Engineer: The target is a TNT domain-containing protein from Rhodospirillales.

Target sequence: MRIRSLLTAAALAVFGLSLPAGPARAECRDVDVRPDISSRWKDGQGNLRWPTHEWSTEITVTVILTPGMVIDRFGCDKGKQFNPQGTAYASRALPYVCSAAPYSSYRVVKPLVAWSGRAAPWFDQKGGAPQFRTSVTAAELVADGTLERVEAGRPSCG

Starting minibinder sequence: QIKQYIIFPPPEEEEMEYLAEHNKDFRKTLDKQEKQIKEILKILKEAGSNKKSIEELERHLRALQRVIRKLKRRRR

Predicted complex (target, then binder):
Amino acid sequence: MRIRSLLTAAALAVFGLSLPAGPARAECRDVDVRPDISSRWKDGQGNLRWPTHEWSTEITVTVILTPGMVIDRFGCDKGKQFNPQGTAYASRALPYVCSAAPYSSYRVVKPLVAWSGRAAPWFDQKGGAPQFRTSVTAAELVADGTLERVEAGRPSCG
Amino acid sequence: QIKQYIIFPPPEEEEMEYLAEHNKDFRKTLDKQEKQIKEILKILKEAGSNKKSIEELERHLRALQRVIRKLKRRRR
Repeated sequence: MRIRSLLTAAALAVFGLSLPAGPARAECRDVDVRPDISSRWKDGQGNLRWPTHEWSTEITVTVILTPGMVIDRFGCDKGKQFNPQGTAYASRALPYVCSAAPYSSYRVVKPLVAWSGRAAPWFDQKGGAPQFRTSVTAAELVADGTLERVEAGRPSCG
Repeated sequence: QIKQYIIFPPPEEEEMEYLAEHNKDFRKTLDKQEKQIKEILKILKEAGSNKKSIEELERHLRALQRVIRKLKRRRR
């Protein structure tokens, strides 16, 4: 009896070749990138290759972050990825020099819908952090009152 | 502090339609996802949450509803 393989194979064969048109993340051009990132994470011009699939699994869930929750982000405020406050830096799979990267913490003020999963290994980093991705940038969420900037402890760089 | 809903990241509408035609378990998740998205939208709208986030989720709901309607027409 061979039920599993036919359905799975047919679905993958139809869609597999055109998949990874995932959104390119905007780089924070003013944030220092580690100089020793492996060439596997760079394109032919030396620019960083950001993941087209940012999650360690193919399946993520939608969550509502509730008022009072504190989340954080390394980098600039033009991004849409956040972690629970204090998440270990290396588990975020980011390319920045940790000690030099801007760091911000935010308190959730209004219910915030996000995709949630685990960060994929990338940029020579282990990944695996709980990660939230929002529809709009951190700057936009602060501007509309969904998030407010707060002071919270910066994670150790290791 | 987190309310969790099980909504897969939507594949392209065409891929979603293909999977729903060829995988009964996936097809069953579409009705559940529709209900969950409507519930999330109600929570966000009542709280005055981010408008663009609401609009993005509304677009996902409409795409999902189109697939569901196409499947119903084919089954009669």

Analyst: Every structure and change in binding here is a computed prediction, not an experimental observation.

Engineer: The first round makes Y5I and H22N in the binder. Y5, on its strand, pairs backbones with target T62 and rests against target I64. H22, in the first helix, has no lasting contact. What happens?

Analyst: The modelled interaction gets weaker, and the binder has no reliable placement. Isoleucine suits strands, but may not cover target I64 as a ring does, though H22N could also be responsible. The starting design remains the parent, the best so far and the base for further substitutions.

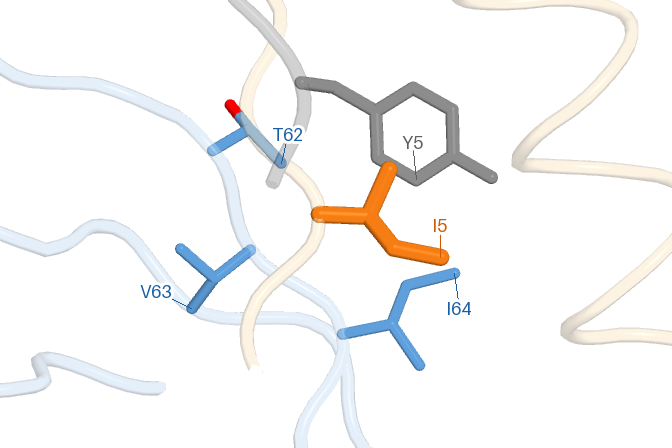
Y5I overlaid on the parent's pose near target T62, V63 and I64, with the old side chain gray, the new one orange and target residues blue. The close-ups each come from a single predicted structure, whose polar contacts are dashed; the discussion ignores those that don't recur across predictions.

Engineer: What about Y18K with N50A? Binder Y18, in the first helix, makes no steady contact. Loop residue N50 lies against target L141 and D144, hydrogen bonding to the latter.

Analyst: That pair is predicted to weaken binding, and no dependable pose emerges. Alanine has no amide to offer target D144, which plausibly accounts for part of the loss.

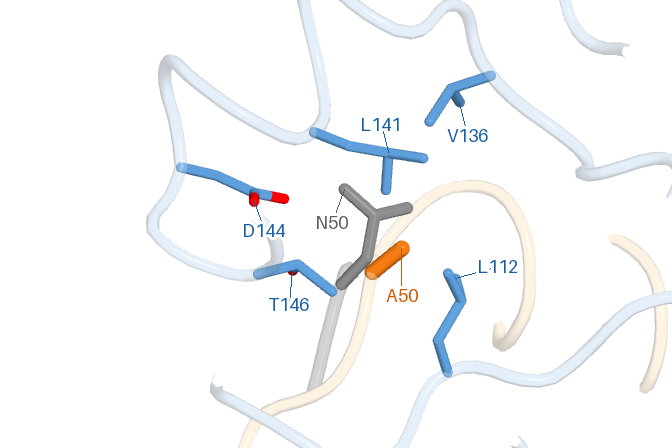
N50A overlaid on the parent's pose, with target V136, L141 and D144.

Engineer: And A47M with S49T? Binder A47, in the second helix, touches target P111, and S49 in the following loop hydrogen bonds to that proline's backbone.

Analyst: Predicted binding weakens, and the binder's position becomes uncertain. Both substitutions add bulk, so space around target P111 may be tight.

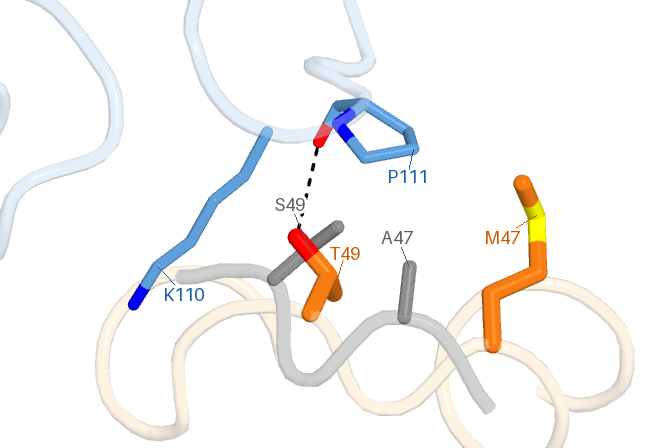
S49T and A47M beside target K110 and P111.

Engineer: Next come Q4V and N50W. The binder's strand residue Q4 lies over target V61 and V63, while N50 meets target L141 and D144.

Analyst: The modelled interaction is weaker than the parent's. Without a trustworthy pose I can only infer why: tryptophan probably fits poorly where a small amide bonded to target D144. Valine's share is unknown.

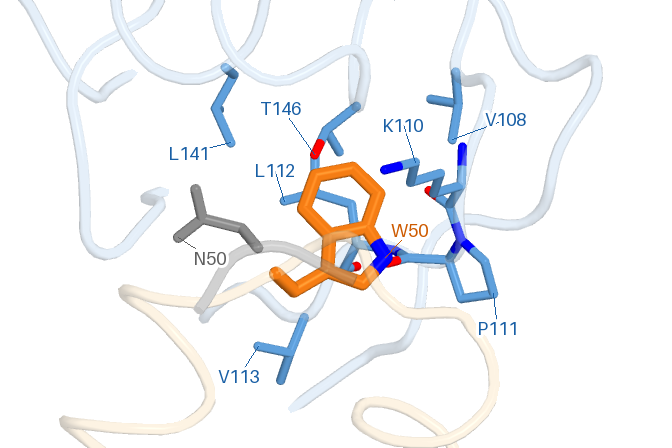
N50W overlaid on the parent's pose, with target P111, L112, V113 and L141.

Engineer: How do E15R and I43R fare? Binder E15, in the first helix, has no regular partner, and I43, in the second, leans on target I64.

Analyst: They are predicted to weaken binding, leaving no well-defined complex. A long, charged arginine is likely a poor substitute for isoleucine against the hydrophobic target I64, although the charge reversal at binder position 15 may contribute.

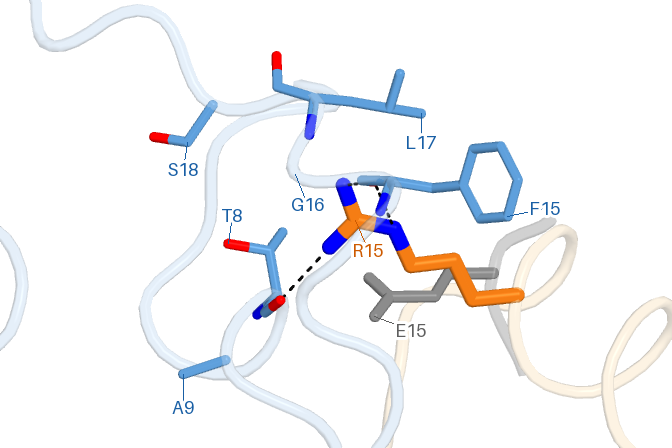
E15R with target F15, G16, L17 and S18.

Engineer: Then K3Y and E15F? Binder K3 makes a backbone hydrogen bond with target I64, and E15 has no steady contact.

Analyst: Here the modelled interaction gets weaker, and the docking is unresolved. The contacts don't explain it, since tyrosine could in principle make the same backbone bond.

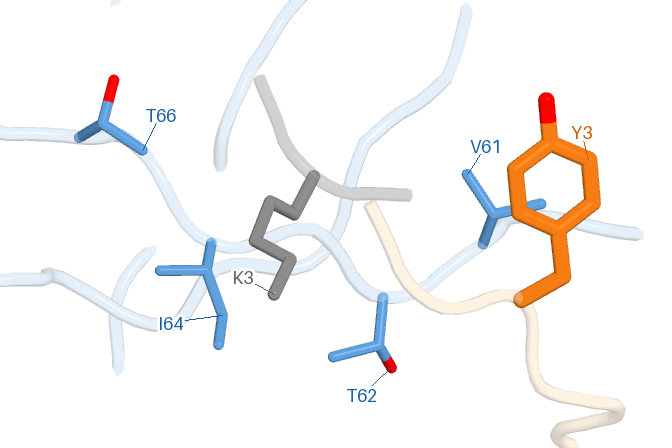
K3Y overlaid on the parent's pose, with target T62, I64 and T66.

Engineer: This round combines Q1G and K3Q. At the binder's N-terminus, Q1 bonds through its backbone to target T66, as K3 does to target I64.

Analyst: The combination is predicted to strengthen binding and becomes the parent. G1 and Q3 keep the same backbone bonds, so the contacts offer no clear reason for the gain. They do show that neither original side chain is needed for the pairing.

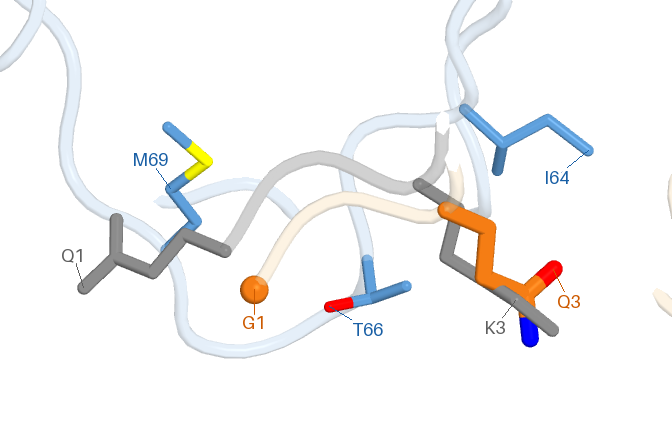
Q1G and K3Q near target I64, T66 and M69, with the old binder overlaid on the new pose.

Engineer: From that parent, what do Q3L and I7V do? Binder Q3 pairs with target I64, and I7, just past the strand, sits against target T62.

Analyst: The modelled interaction gets much stronger, and both substitutions carry forward. L3 keeps its backbone bond and now touches target T66. V7 still rests on target T62 and adds backbone hydrogen bonding to it. Elsewhere, binder P9 reaches target W115, and binder L19 reaches target F15. The smaller valine may let the backbone approach and extend the strand pairing, but its effect isn't separated from leucine's.

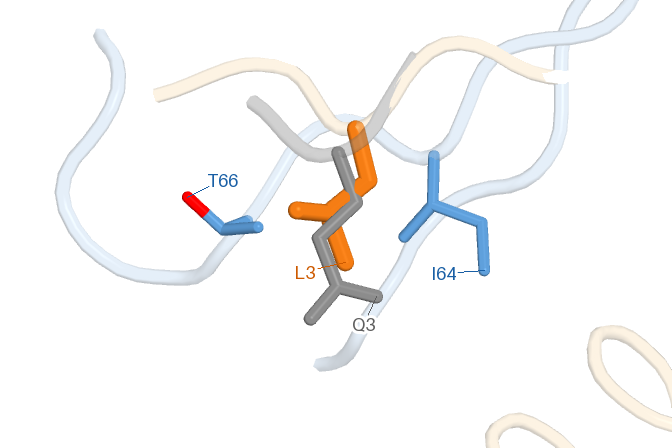
Q3L near target I64 and T66, with the old binder overlaid on the new pose.

Engineer: Now L3K and I6E. Binder L3 contacts target I64 and T66, while loop residue I6 only grazes target I3.

Analyst: Predicted binding is essentially unchanged, so the parent stays. K3 retains both contacts, and E6 has no steady partner. Lysine's hydrocarbon stem can probably stand in for leucine against target T66.

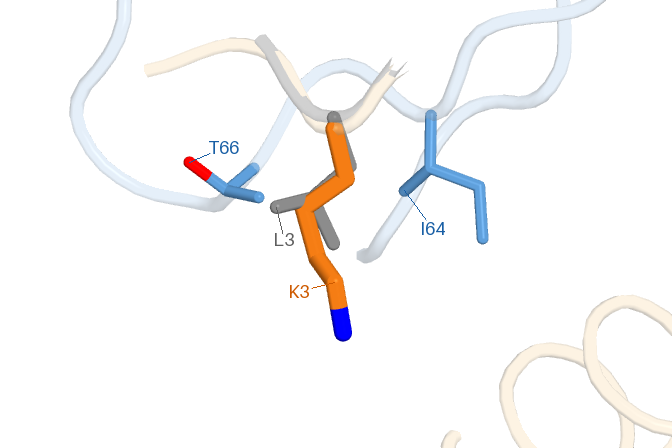
L3K beside target I64 and T66.

Engineer: What about L44Y and E56D? L44, in the binder's second helix, nestles against target P111 and V113. E56, in the third, hydrogen bonds to target S135.

Analyst: These are predicted to weaken binding sharply, with no credible pose. Tyrosine may be too large for leucine's place, and the shorter aspartate may fall short of target S135.

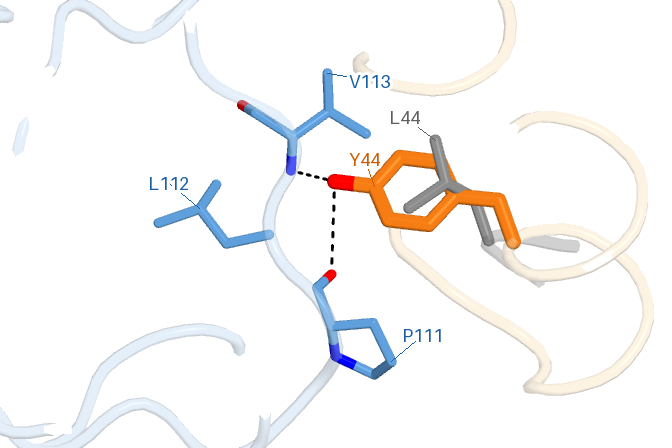
L44Y with target P111, L112 and V113.

Engineer: Take I40L, N50Y and S53N together. Binder I40, in the second helix, covers target T62 and I64. N50 touches target L141 and bonds to D144. S53, in the third helix, brushes target V113 and S135.

Analyst: The modelled interaction gets far weaker, and the binder can't be placed with confidence. Losing the amide at position 50 is a reasonable suspect, as with alanine and tryptophan, but either companion substitution could also disturb the fit.

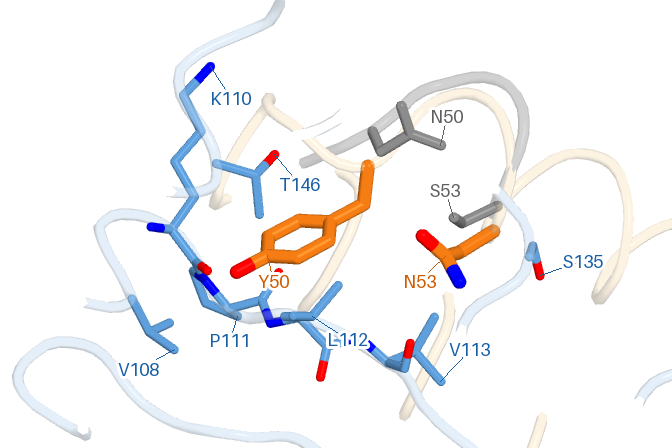
N50Y and S53N overlaid on the parent's pose, with target P111, V113 and S135.

Engineer: And Y5L with S49M? Binder Y5 pairs with target T62 and lies on I64, while S49 bonds to the backbone of target P111.

Analyst: Binding is predicted to be much weaker, and no clear arrangement appears. Leucine lacks the ring and methionine lacks the small hydroxyl, so both the strand and the loop may lose their fit.

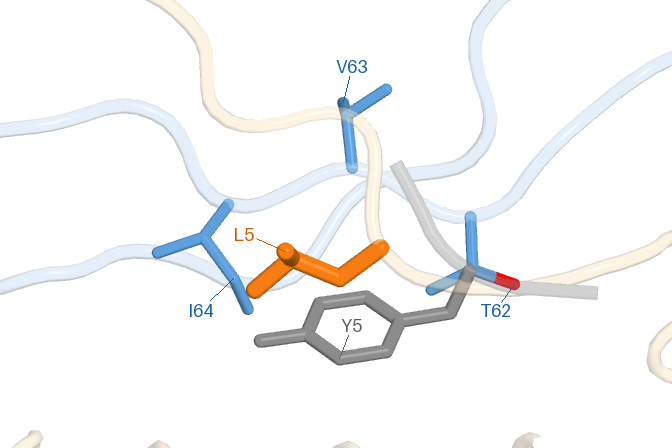
Y5L beside target T62, V63 and I64.

Engineer: Next are P11F, E15Q and I43V. In the parent, loop residue P11 rests on target F15, E15 skims target V14, F15, L17 and S18, and I43 contacts target I64 and P111.

Analyst: The modelled interaction weakens greatly. Binder F11 touches target L19 instead of F15, Q15 lies against target S18 and hydrogen bonds to it, and V43 keeps isoleucine's partners. Those contacts hardly explain so large a loss. Perhaps proline's rigidity holds the binder's loop in shape.

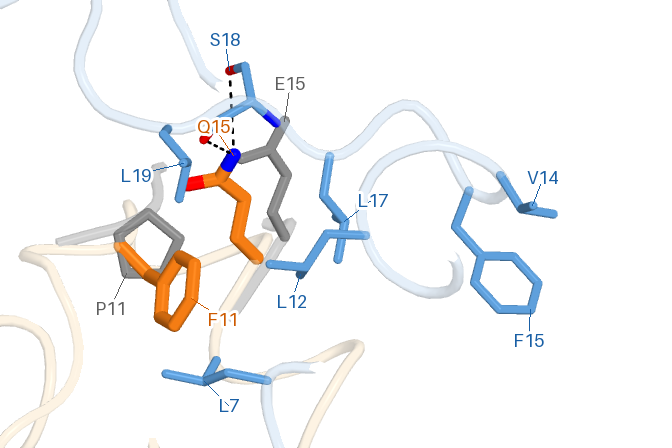
E15Q and P11F with target V14, F15, S18 and L19.

Engineer: How about L3D and N50F? Binder L3 pairs with target I64 and touches T66, and N50 engages target L141 and D144.

Analyst: They are predicted to weaken binding substantially, and the pose is unreliable. Aspartate generally suits strands poorly, and phenylalanine's side chain can't hydrogen bond to target D144. Either could be the cause.

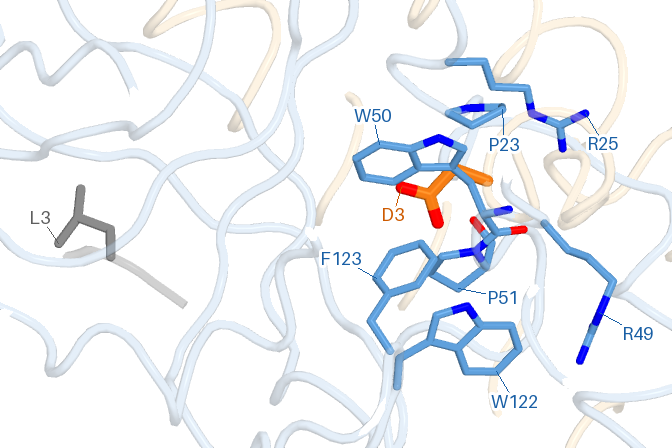
L3D overlaid on the parent's pose, with target R25, R49, W50 and W122.

Engineer: This round has K24E, E56N and R76Q. Binder E56 bonds to target S135. Neither K24, in the second helix, nor the C-terminal R76 has a steady contact.

Analyst: The modelled interaction gets stronger, making this the parent. N56 keeps the bond to target S135, and binder S53 now bonds there too. Binder P11 gains target V14, and binder L19 moves from target F15 to V14. E24 and Q76 still have no lasting partners. A neutral amide may suit this site better than an acid, but the other charge changes could matter as well.

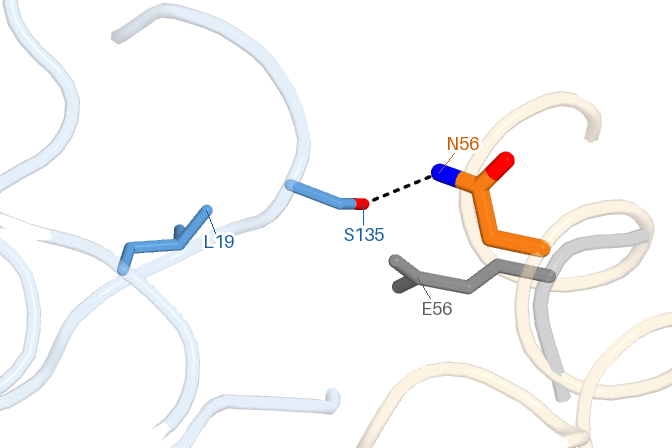
E56N with target L19 and S135.

Engineer: What follows from Y5F and A47G? Binder Y5 contacts target T62 and I64, and A47 sits against target P111.

Analyst: Much weaker binding is predicted, and the pose shifts. F5 preserves tyrosine's contacts, but G47 only grazes target K110 and P111. Binder L44 picks up target I64, while V7, F8 and P11 lose their packing against target T62, L7 and V14, respectively. Glycine removes a methyl group and may loosen the helix, though the missing tyrosine hydroxyl can't be ruled out.

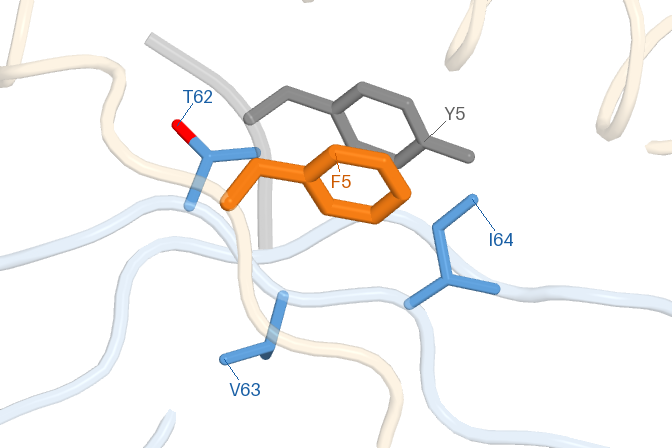
Y5F beside target T62, V63 and I64.

Engineer: And G1A, L19A and I40S? Binder G1 bonds through its backbone to target T66. Binder L19, in the first helix, touches target V14, and I40 covers target T62 and I64.

Analyst: The modelled interaction gets far weaker, and the binder adopts a different pose. A1 and A19 have no steady contacts. S40 hydrogen bonds to target T62 and still touches I64, but that polar bond apparently can't offset the reduced hydrophobic surface and the detached N-terminus.

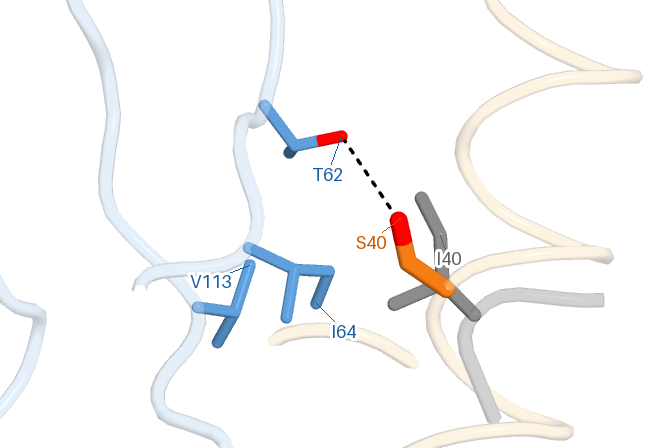
I40S with target T62, I64 and V113.

Engineer: Which design comes out best overall?

Analyst: The current parent, carrying Q1G, K3L by way of glutamine, I7V, K24E, E56N and R76Q. It is predicted to bind much more strongly than the start, with a confidently modelled interface.

Final sequence: GILQYIVFPPPEEEEMEYLAEHNEDFRKTLDKQEKQIKEILKILKEAGSNKKSIENLERHLRALQRVIRKLKRRRQ

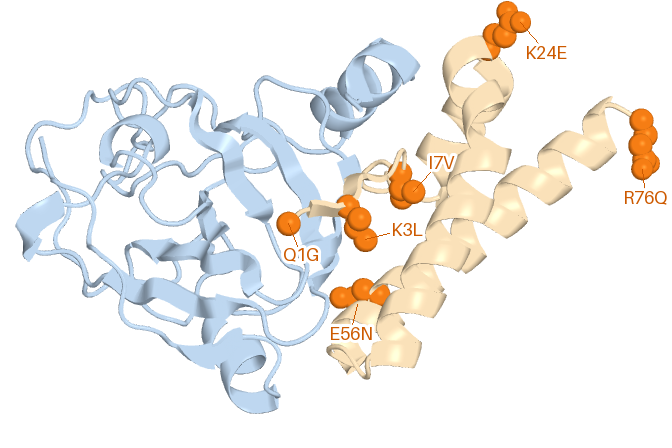
The whole final complex, with the target pale blue, the binder pale orange and side chains that differ from the start as orange spheres.

Engineer: So what does this target want from a binder?

Analyst: The predictions favor backbone pairing along target T62, I64 and T66, supplied by binder positions 1, 3, 5 and 7. Glycine works at 1, leucine or apparently lysine at 3, tyrosine at 5 and a compact valine at 7. Hydrophobic packing surrounds that pairing: binder I2 meets target V63, L65, M69 and F132, F8 meets target L7, A11, I59 and V61, and P9 and P10 meet target W115. Binder P11 and L19 both reach target V14.

They also favor aliphatic side chains at binder 40, 43 and 44 over target I64, P111 and V113, with a small alanine at 47. Beyond those, compact, neutral polar residues make the hydrogen bonds: binder S49 to the backbone of target P111, N50 to target D144, and S53 and N56 to target S135.

The predictions argue against replacing binder Y5, P11 or N50, adding bulk at 44, 47 or 49, and putting aspartate at 3, serine at 40, arginine at 43 or glycine at 47. Each of those substitutions comes with others, so these cautions are inferences from combined changes.